# Mutating a minibinder against a polyketide cyclase

The target is a polyketide cyclase from unclassified Bacillota.

Target sequence: MKYICESWIDCDRDTVIKLYTDFSLYSRWQPNFASVERFAGEDFQPGFHGVLNFHGDNKVRMEMFVEENHLPDHISCVYQVADVWNRCIDNFEEVDGRTHWLMDVEFRFKEDMTVHGELFQQATQKGMDMFRDFVMESLESPR

Starting binder sequence: SRARRAFEKVMSALRRLYNSPKVSKKQKRVVREFRRHVRRYFRRAGLSSSSSSSSSDESAESRLEALFGWAFYLLQFLA

All structures and outcomes here come from computed predictions of the interface, not from measurements.

Design 1. The starting binder, which is the first parent, receives p.Glu33Gly in helix 2 and p.Leu74Glu and p.Gln76His in helix 3. It has no reliable placement on the target, so the old residues have no assignable contacts. The result is a poorer predicted binder, and the parent stays. The mutant cannot be placed reliably either, leaving no contacts to explain the decline.

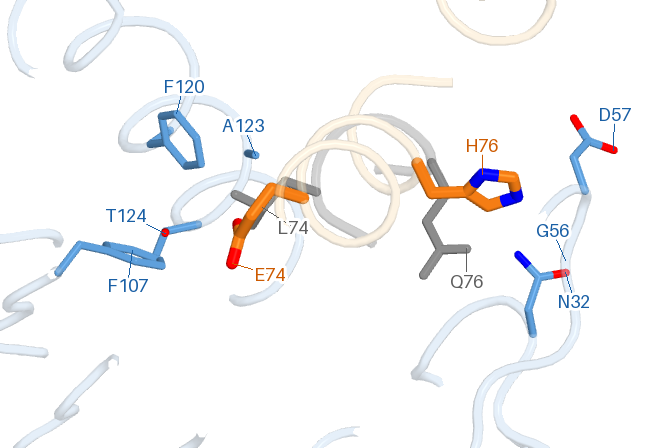
The sites of p.Leu74Glu and p.Gln76His, with old side chains in gray, new ones in orange, and target residues including Asn32, Asp57, Phe107 and Phe120 in blue. Throughout, dashed lines are the polar contacts of just the one model drawn; the description keeps to bonds found in a majority of the models.

Design 2. The mutation p.Gln27His exchanges an amide in helix 2, whose partners are unknown, for an imidazole ring. Predicted binding is about the same, and the mutation is not kept. How the binder sits on the target remains uncertain.

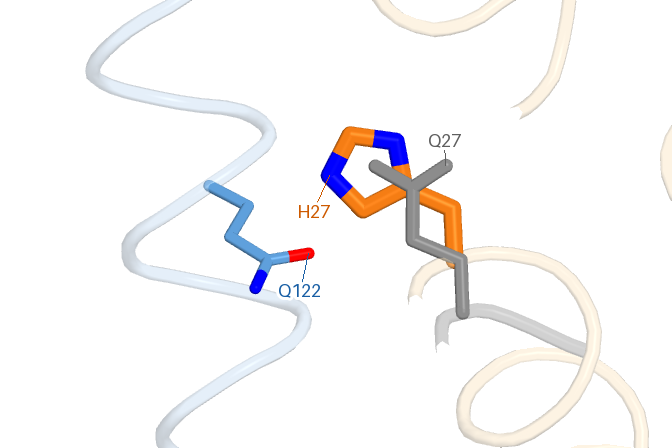
The site of p.Gln27His, with target Gln122.

Design 3. The mutation p.Glu33Lys reverses a charge on helix 2, where the glutamate has no established contact. This design is a comparable predicted binder, so the parent stands. The new lysine only grazes target His116, perhaps too lightly to matter.

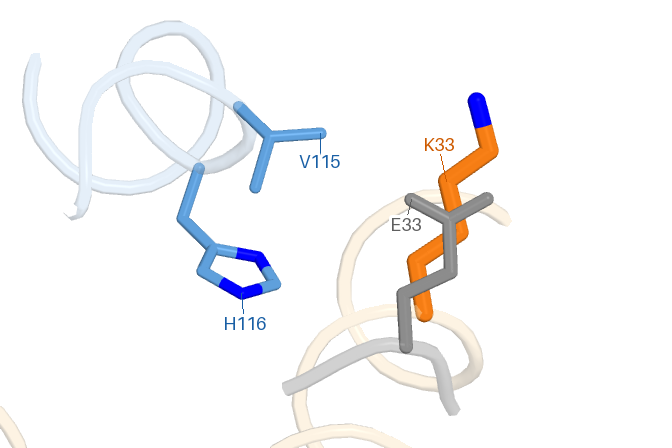
The site of p.Glu33Lys, with target Val115 and His116.

Design 4. Here p.Arg16Glu reverses a charge in helix 1, while p.Ala66Val adds a branched side chain to helix 3. Neither old residue can be located against the target with confidence. The pair makes a poorer predicted binder and is discarded. The docking is still unresolved, so contacts offer no explanation.

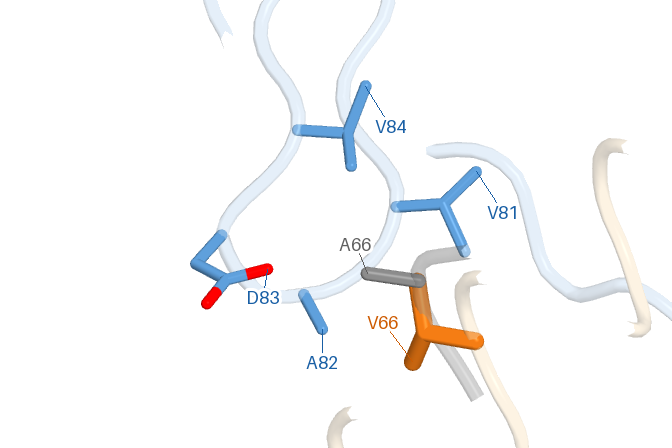
The site of p.Ala66Val, with target Val81, Ala82, Asp83 and Val84.

Design 5. In helix 2, p.Val30Met replaces a short, branched residue of undetermined contacts with a longer, flexible one. The design is a far better predicted binder and becomes the parent. Binder Met30 lies against target Glu118 and Leu119 in a complex that can now be interpreted. Methionine probably has the reach and pliability to fit the leucine and the hydrocarbon part of the glutamate, and it generally suits a helix better than valine does.

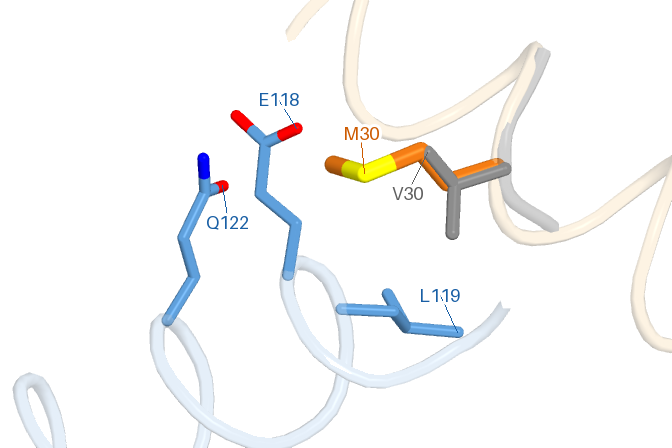
The site of p.Val30Met, with target Glu118, Leu119 and Gln122.

Design 6. The mutation p.Phe77Asn removes a helix 3 ring that rests on target Pro31, Lys126, Gly127 and Met130. A better predicted binder results, and the mutation is carried forward. The asparagine still touches target Lys126 and Met130 and forms a hydrogen bond to the backbone of Ala123. Nearby, binder Leu74 gains contact with target Ala123 and Thr124, and binder Phe72 with target Gly56. The short amide may fasten helix 3 to the target's helix and help its neighbours settle.

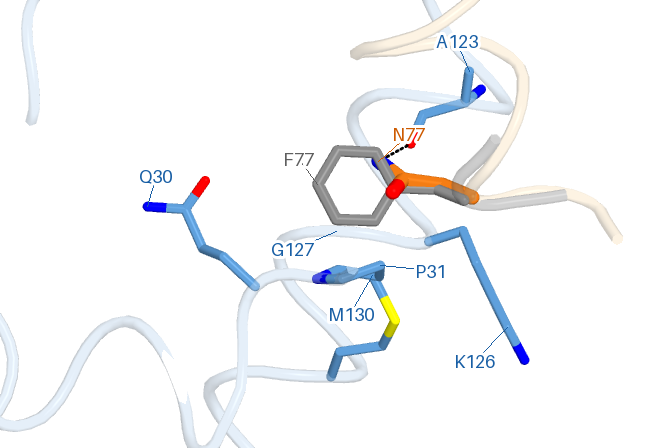
The site of p.Phe77Asn, with target residues including Pro31, Ala123, Lys126 and Met130.

Design 7. This design combines p.Met30Tyr in helix 2 with p.Leu67Ile in helix 3. In the parent, the methionine meets target Glu118 and Leu119, and the leucine meets target Phe109 and Met113. The combination is a far poorer predicted binder and is dropped. The tyrosine keeps the methionine's partners, hydrogen-bonds to target Glu118 and reaches Gln122, but the isoleucine makes only glancing contacts. Binder Lys26 loses its salt bridge to target Glu118, and binder Leu74 leaves target Ala123 and Thr124. Either the rigid ring or the altered branching could be unsettling the interface.

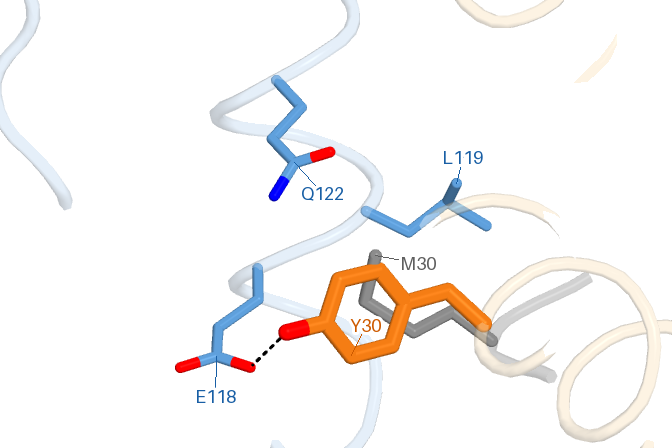
The site of p.Met30Tyr, with target Glu118, Leu119 and Gln122.

Design 8. The mutations are p.Gln27His in helix 2 and p.Leu67Arg and p.Tyr73Ile in helix 3. The glutamine hydrogen-bonds to target Gln122, the leucine touches target Phe109 and Met113, and the tyrosine hydrogen-bonds to target Gln30 while resting on Phe54 and Met62. Together they give a much poorer predicted binder, and the parent is retained. The histidine preserves the bond to target Gln122, and the arginine trades nonpolar packing for a salt bridge with target Asp83. The isoleucine touches target Phe54 and Val60 but cannot make the tyrosine's hydrogen bond. The helix 3 losses seem the likelier cause, although their effects are not separated.

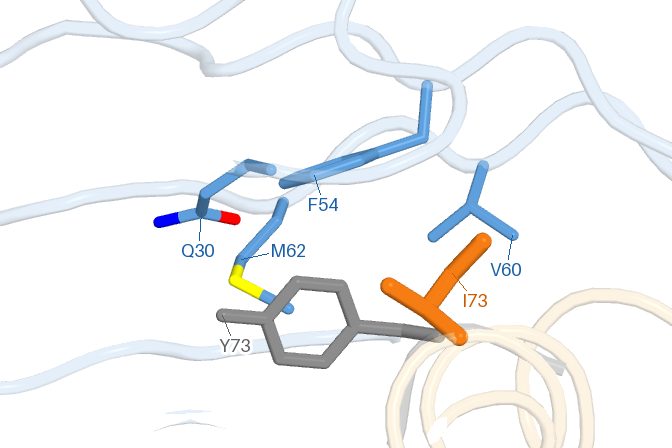
The site of p.Tyr73Ile, with target Gln30, Phe54, Val60 and Met62.

Design 9. The mutation p.Val31Trp enlarges a helix 2 residue that sits against target Leu119. The design is a far poorer predicted binder and is set aside. Tryptophan touches the same leucine, and some contacts appear elsewhere, including a hydrogen bond from binder Lys9 to the backbone of target Asp57. However, binder Arg16 loses its salt bridge to target Asp57, binder Gln27 its hydrogen bond to target Gln122, and binder Ala66 its contact with target Val84. Such scattered changes suggest that the bulky indole shifts the whole binder.

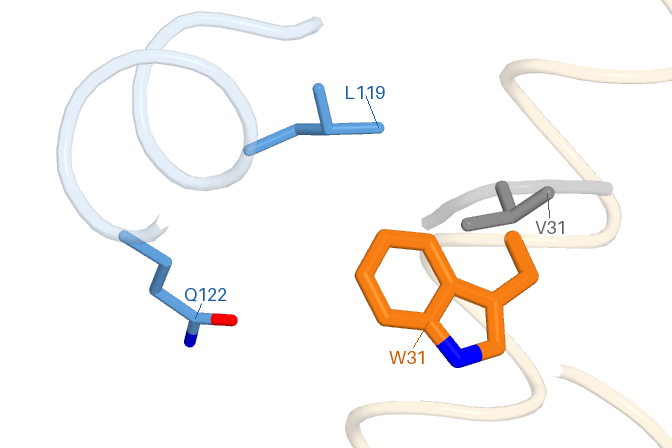
The site of p.Val31Trp, with target Leu119 and Gln122.

Design 10. In helix 3, p.Leu74Tyr replaces a leucine nestled among target Phe107, Phe120, Ala123 and Thr124. This yields a poorer predicted binder, so leucine stays. The tyrosine hydrogen-bonds to target Asn86 and retains Phe107 and Thr124, but gives up Phe120 and Ala123. The added bond apparently does not repay the lost nonpolar fit.

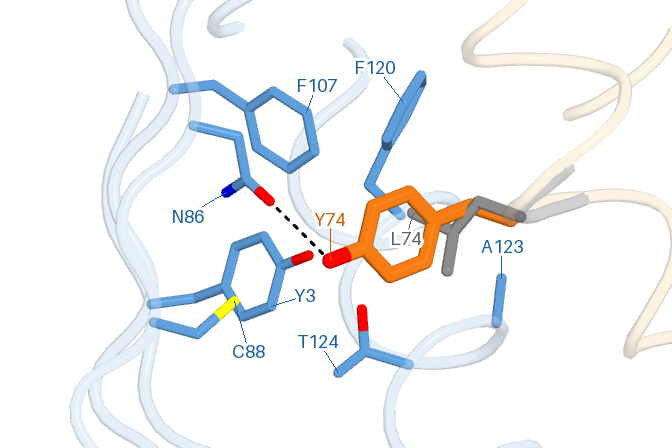
The site of p.Leu74Tyr, with target residues including Asn86, Phe107, Phe120 and Thr124.

Design 11. The mutation p.Leu74Gln places an amide at the same site, where leucine contacts target Phe107, Phe120, Ala123 and Thr124. It too makes a poorer predicted binder and is not adopted. Of those target residues, glutamine keeps only Phe107, while neighbouring binder residues both gain and lose contacts. Taken with design 10, this suggests that the largely hydrophobic patch prefers an aliphatic side chain to one with a polar tip.

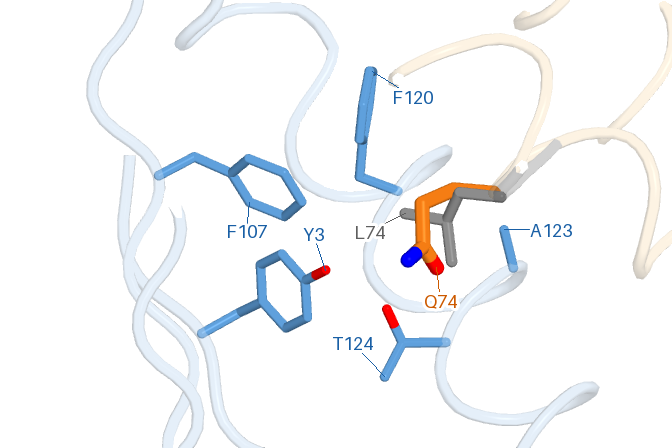
The site of p.Leu74Gln, with target Tyr3, Phe107, Phe120, Ala123 and Thr124.

Design 12. Helix 3 receives p.Ala66Gly, p.Phe68Asp and p.Trp70Met. The alanine touches target Val84, the phenylalanine touches target Asn58, and the tryptophan spans target Met62, Tyr79, Val81, Val84, Asn86 and Phe107. The design is a better predicted binder, and all three mutations pass into the parent. The glycine makes little contact, the aspartate adds a hydrogen bond to target Asn58, and the methionine lies against target Val84, Phe109 and Phe120. Binder Tyr73 now meets target Phe120 and Ala123, although some contacts elsewhere lapse. A polar partner for the asparagine and smaller side chains nearby may let helix 3 seat differently, but no single mutation can take the credit.

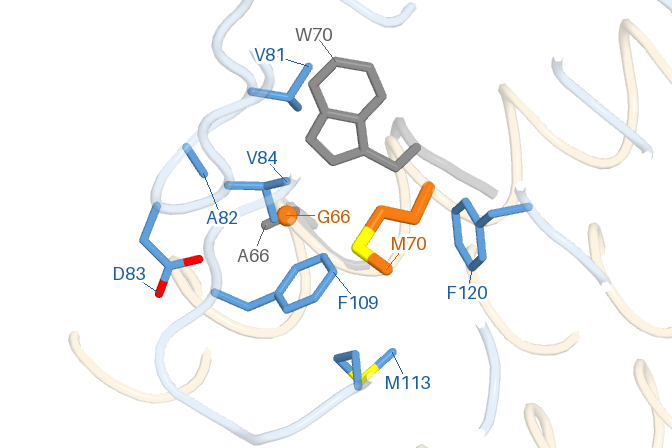
The sites of p.Trp70Met and p.Ala66Gly, with target residues including Val81, Val84, Phe109 and Phe120.

Design 13. The mutation p.Asn77Gln adds a methylene to the helix 3 amide that hydrogen-bonds to the backbone of target Ala123 and touches Met130. The outcome is a poorer predicted binder, and asparagine is retained. Glutamine still touches target Ala123, but bonds to the backbone of Gly127 instead and loses Met130. Side-chain length seems to matter because it determines which backbone group the amide reaches.

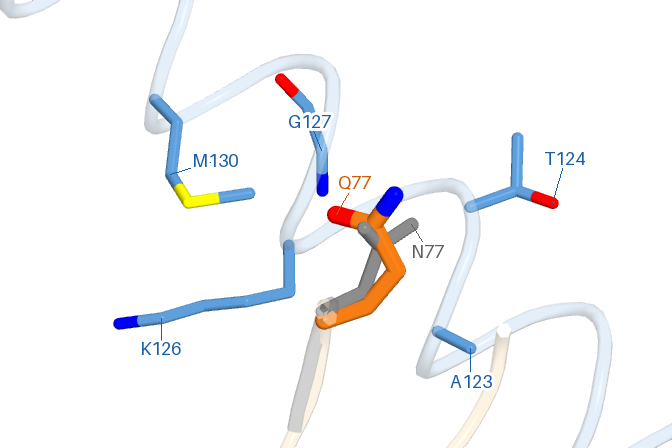
The site of p.Asn77Gln, with target residues including Ala123, Gly127 and Met130.

Design 14. In helix 2, p.Phe34Leu replaces a ring that contacts target Met113, His116 and Phe120. Predicted binding is essentially unchanged, and the parent keeps phenylalanine. Leucine holds only target His116, but among other shifts, binder His37 gains target Glu111 and binder Leu78 gains target Leu119. The gains may offset the losses, so the ring appears dispensable.

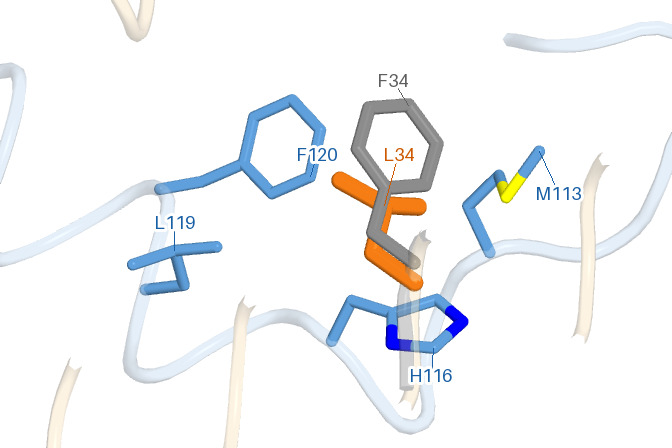
The site of p.Phe34Leu, with target Met113, His116, Leu119 and Phe120.

Design 15. The mutation p.Ser62Tyr enlarges a helix 3 residue that just brushes target Ala82 and Asp83. As a predicted binder the design is level with the parent, which remains in place. Tyrosine lies against both loop residues and hydrogen-bonds to the backbone of target Ala82. These added contacts do not explain the lack of improvement.

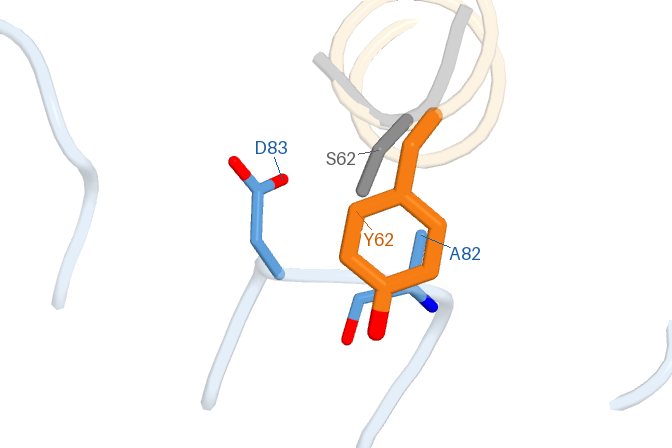
The site of p.Ser62Tyr, with target Ala82 and Asp83.

Design 16. The mutations p.Asp68Phe and p.Asn77Phe restore two original rings to helix 3. In the parent, the aspartate hydrogen-bonds to target Asn58 and the asparagine to the backbone of target Ala123. The double reversion is a poorer predicted binder and is discarded. Binder Phe68 finds no lasting partner, while binder Phe77 returns to target Pro31, Lys126, Gly127 and Met130. Binder Met70 also loses target Phe109 and Phe120. The two hydrogen bonds may help position the helix, though their separate contributions are unknown.

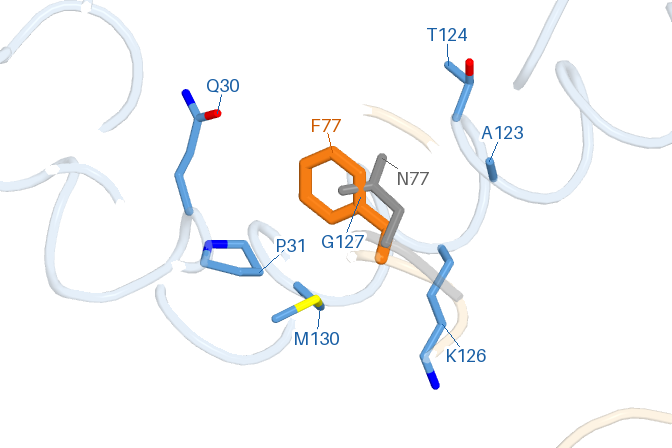
The site of p.Asn77Phe, with target residues including Pro31, Ala123, Lys126 and Met130.

Design 17. This design joins p.Phe34Tyr in helix 2 with p.Leu67Asn and p.Asp68Glu in helix 3. The phenylalanine contacts target Met113, His116 and Phe120, the leucine now only skims target Val84 and Met113, and the aspartate bonds to target Asn58. A far poorer predicted binder results, and none of the mutations is kept. The tyrosine retains the ring's partners and the asparagine remains in faint contact, but the glutamate has no stable partner. Binder His37 loses its hydrogen bond to target His116, and binder Tyr73 leaves target Phe120. Negative charge alone seems insufficient at binder position 68, although any of the three mutations may contribute to the decline.

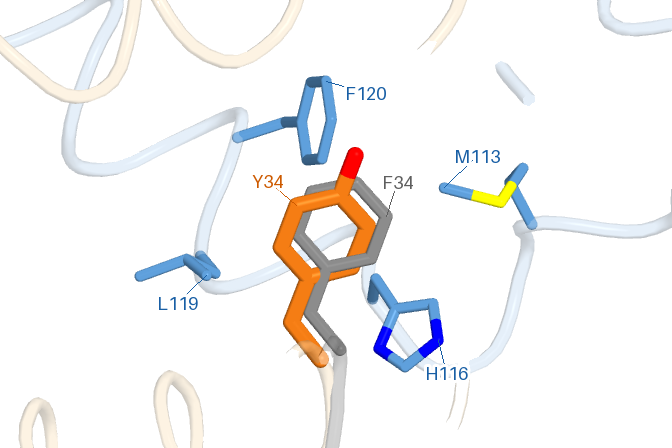
The site of p.Phe34Tyr, with target Met113, His116, Leu119 and Phe120.

Design 18. The mutation p.Tyr73Arg replaces a helix 3 residue that rests on target Phe120, Ala123 and Thr124 and hydrogen-bonds to both the backbone and side chain of that threonine. The design is a poorer predicted binder, leaving the parent unchanged. Arginine lies instead against target Phe54 and Met62, and binder Met70 loses target Phe109 and Phe120. Tyrosine probably suits this site because it supplies both a flat packing surface and a well-placed hydroxyl.

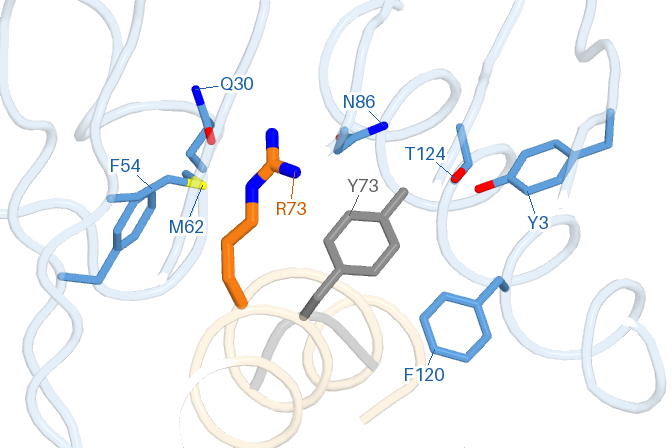
The site of p.Tyr73Arg, with target residues including Phe54, Met62, Phe120 and Thr124.

Design 19. Here p.Tyr41Ile in helix 2 accompanies p.Ser62Tyr in helix 3. The old tyrosine touches target Glu111, and the serine lightly meets target Ala82 and Asp83. The pair gives a better predicted binder, and both mutations are kept. Binder Ile41 still touches target Glu111, while binder Tyr62 repeats the packing and backbone hydrogen bond of design 15. Binder His37 and Glu65 gain contact with target Glu111 and Ala82, respectively, as binder Phe34 and Arg63 lose target Met113 and Lys110. Because p.Ser62Tyr alone makes little difference to the same parent, the gain presumably comes from p.Tyr41Ile or from the combination.

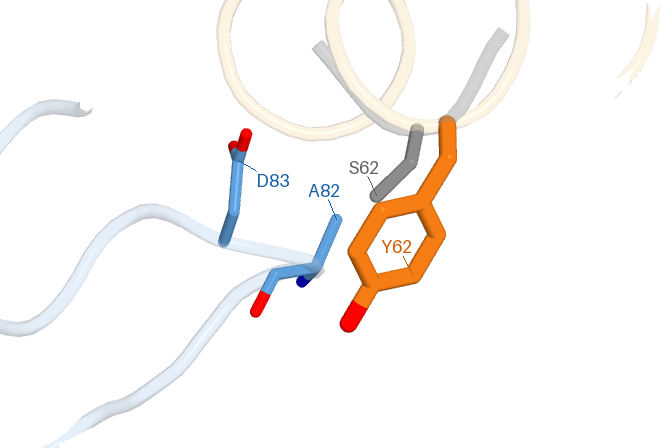
The site of p.Ser62Tyr in design 19, with target Ala82 and Asp83.

Design 19 is the best overall and a far better predicted binder than the start, with a confidently modelled interface. It carries p.Val30Met, p.Tyr41Ile, p.Ser62Tyr, p.Ala66Gly, p.Phe68Asp, p.Trp70Met and p.Phe77Asn.

Final binder sequence: SRARRAFEKVMSALRRLYNSPKVSKKQKRMVREFRRHVRRIFRRAGLSSSSSSSSSDESAEYRLEGLDGMAFYLLQNLA

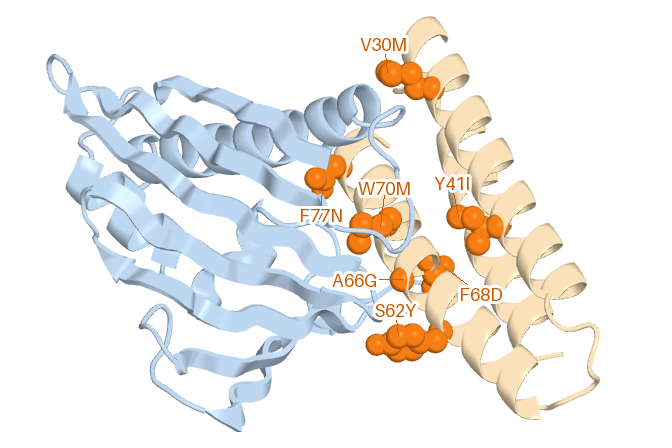
The whole final complex, with the target in pale blue, the binder in pale orange, and side chains that differ from the start as orange spheres.

Against this target, the predictions favor moderately sized nonpolar side chains along the target's helical stretch from Glu118 to Met130. Binder Met30 and Val31 cover target Leu119, binder Leu74 meets target Leu119 and Phe120, and binder Met70 reaches from target Phe120 to Val84, Phe107 and Phe109. Binder position 34 accepts either phenylalanine or leucine.

Around this core, they favor polar groups of suitable reach: binder Asn77 for the backbone of target Ala123, binder Tyr73 for target Thr124, and probably binder Asp68 for target Asn58. In the model, binder Gln27 also bonds to target Gln122, and salt bridges join binder Arg16 to target Asp57, binder Lys26 to target Glu118, and binder Arg44 and Arg63 to target Glu111. Support for binder Ile41, Tyr62, Gly66, Asp68 and Met70 comes only from combined mutations.

In the binder, the predictions disfavor tryptophan at position 31, tyrosine or glutamine at 74, arginine at 73, and glutamine or phenylalanine at 77. They also caution against gaining a hydrogen bond or salt bridge at the expense of existing packing on the target's Phe109 and Phe120.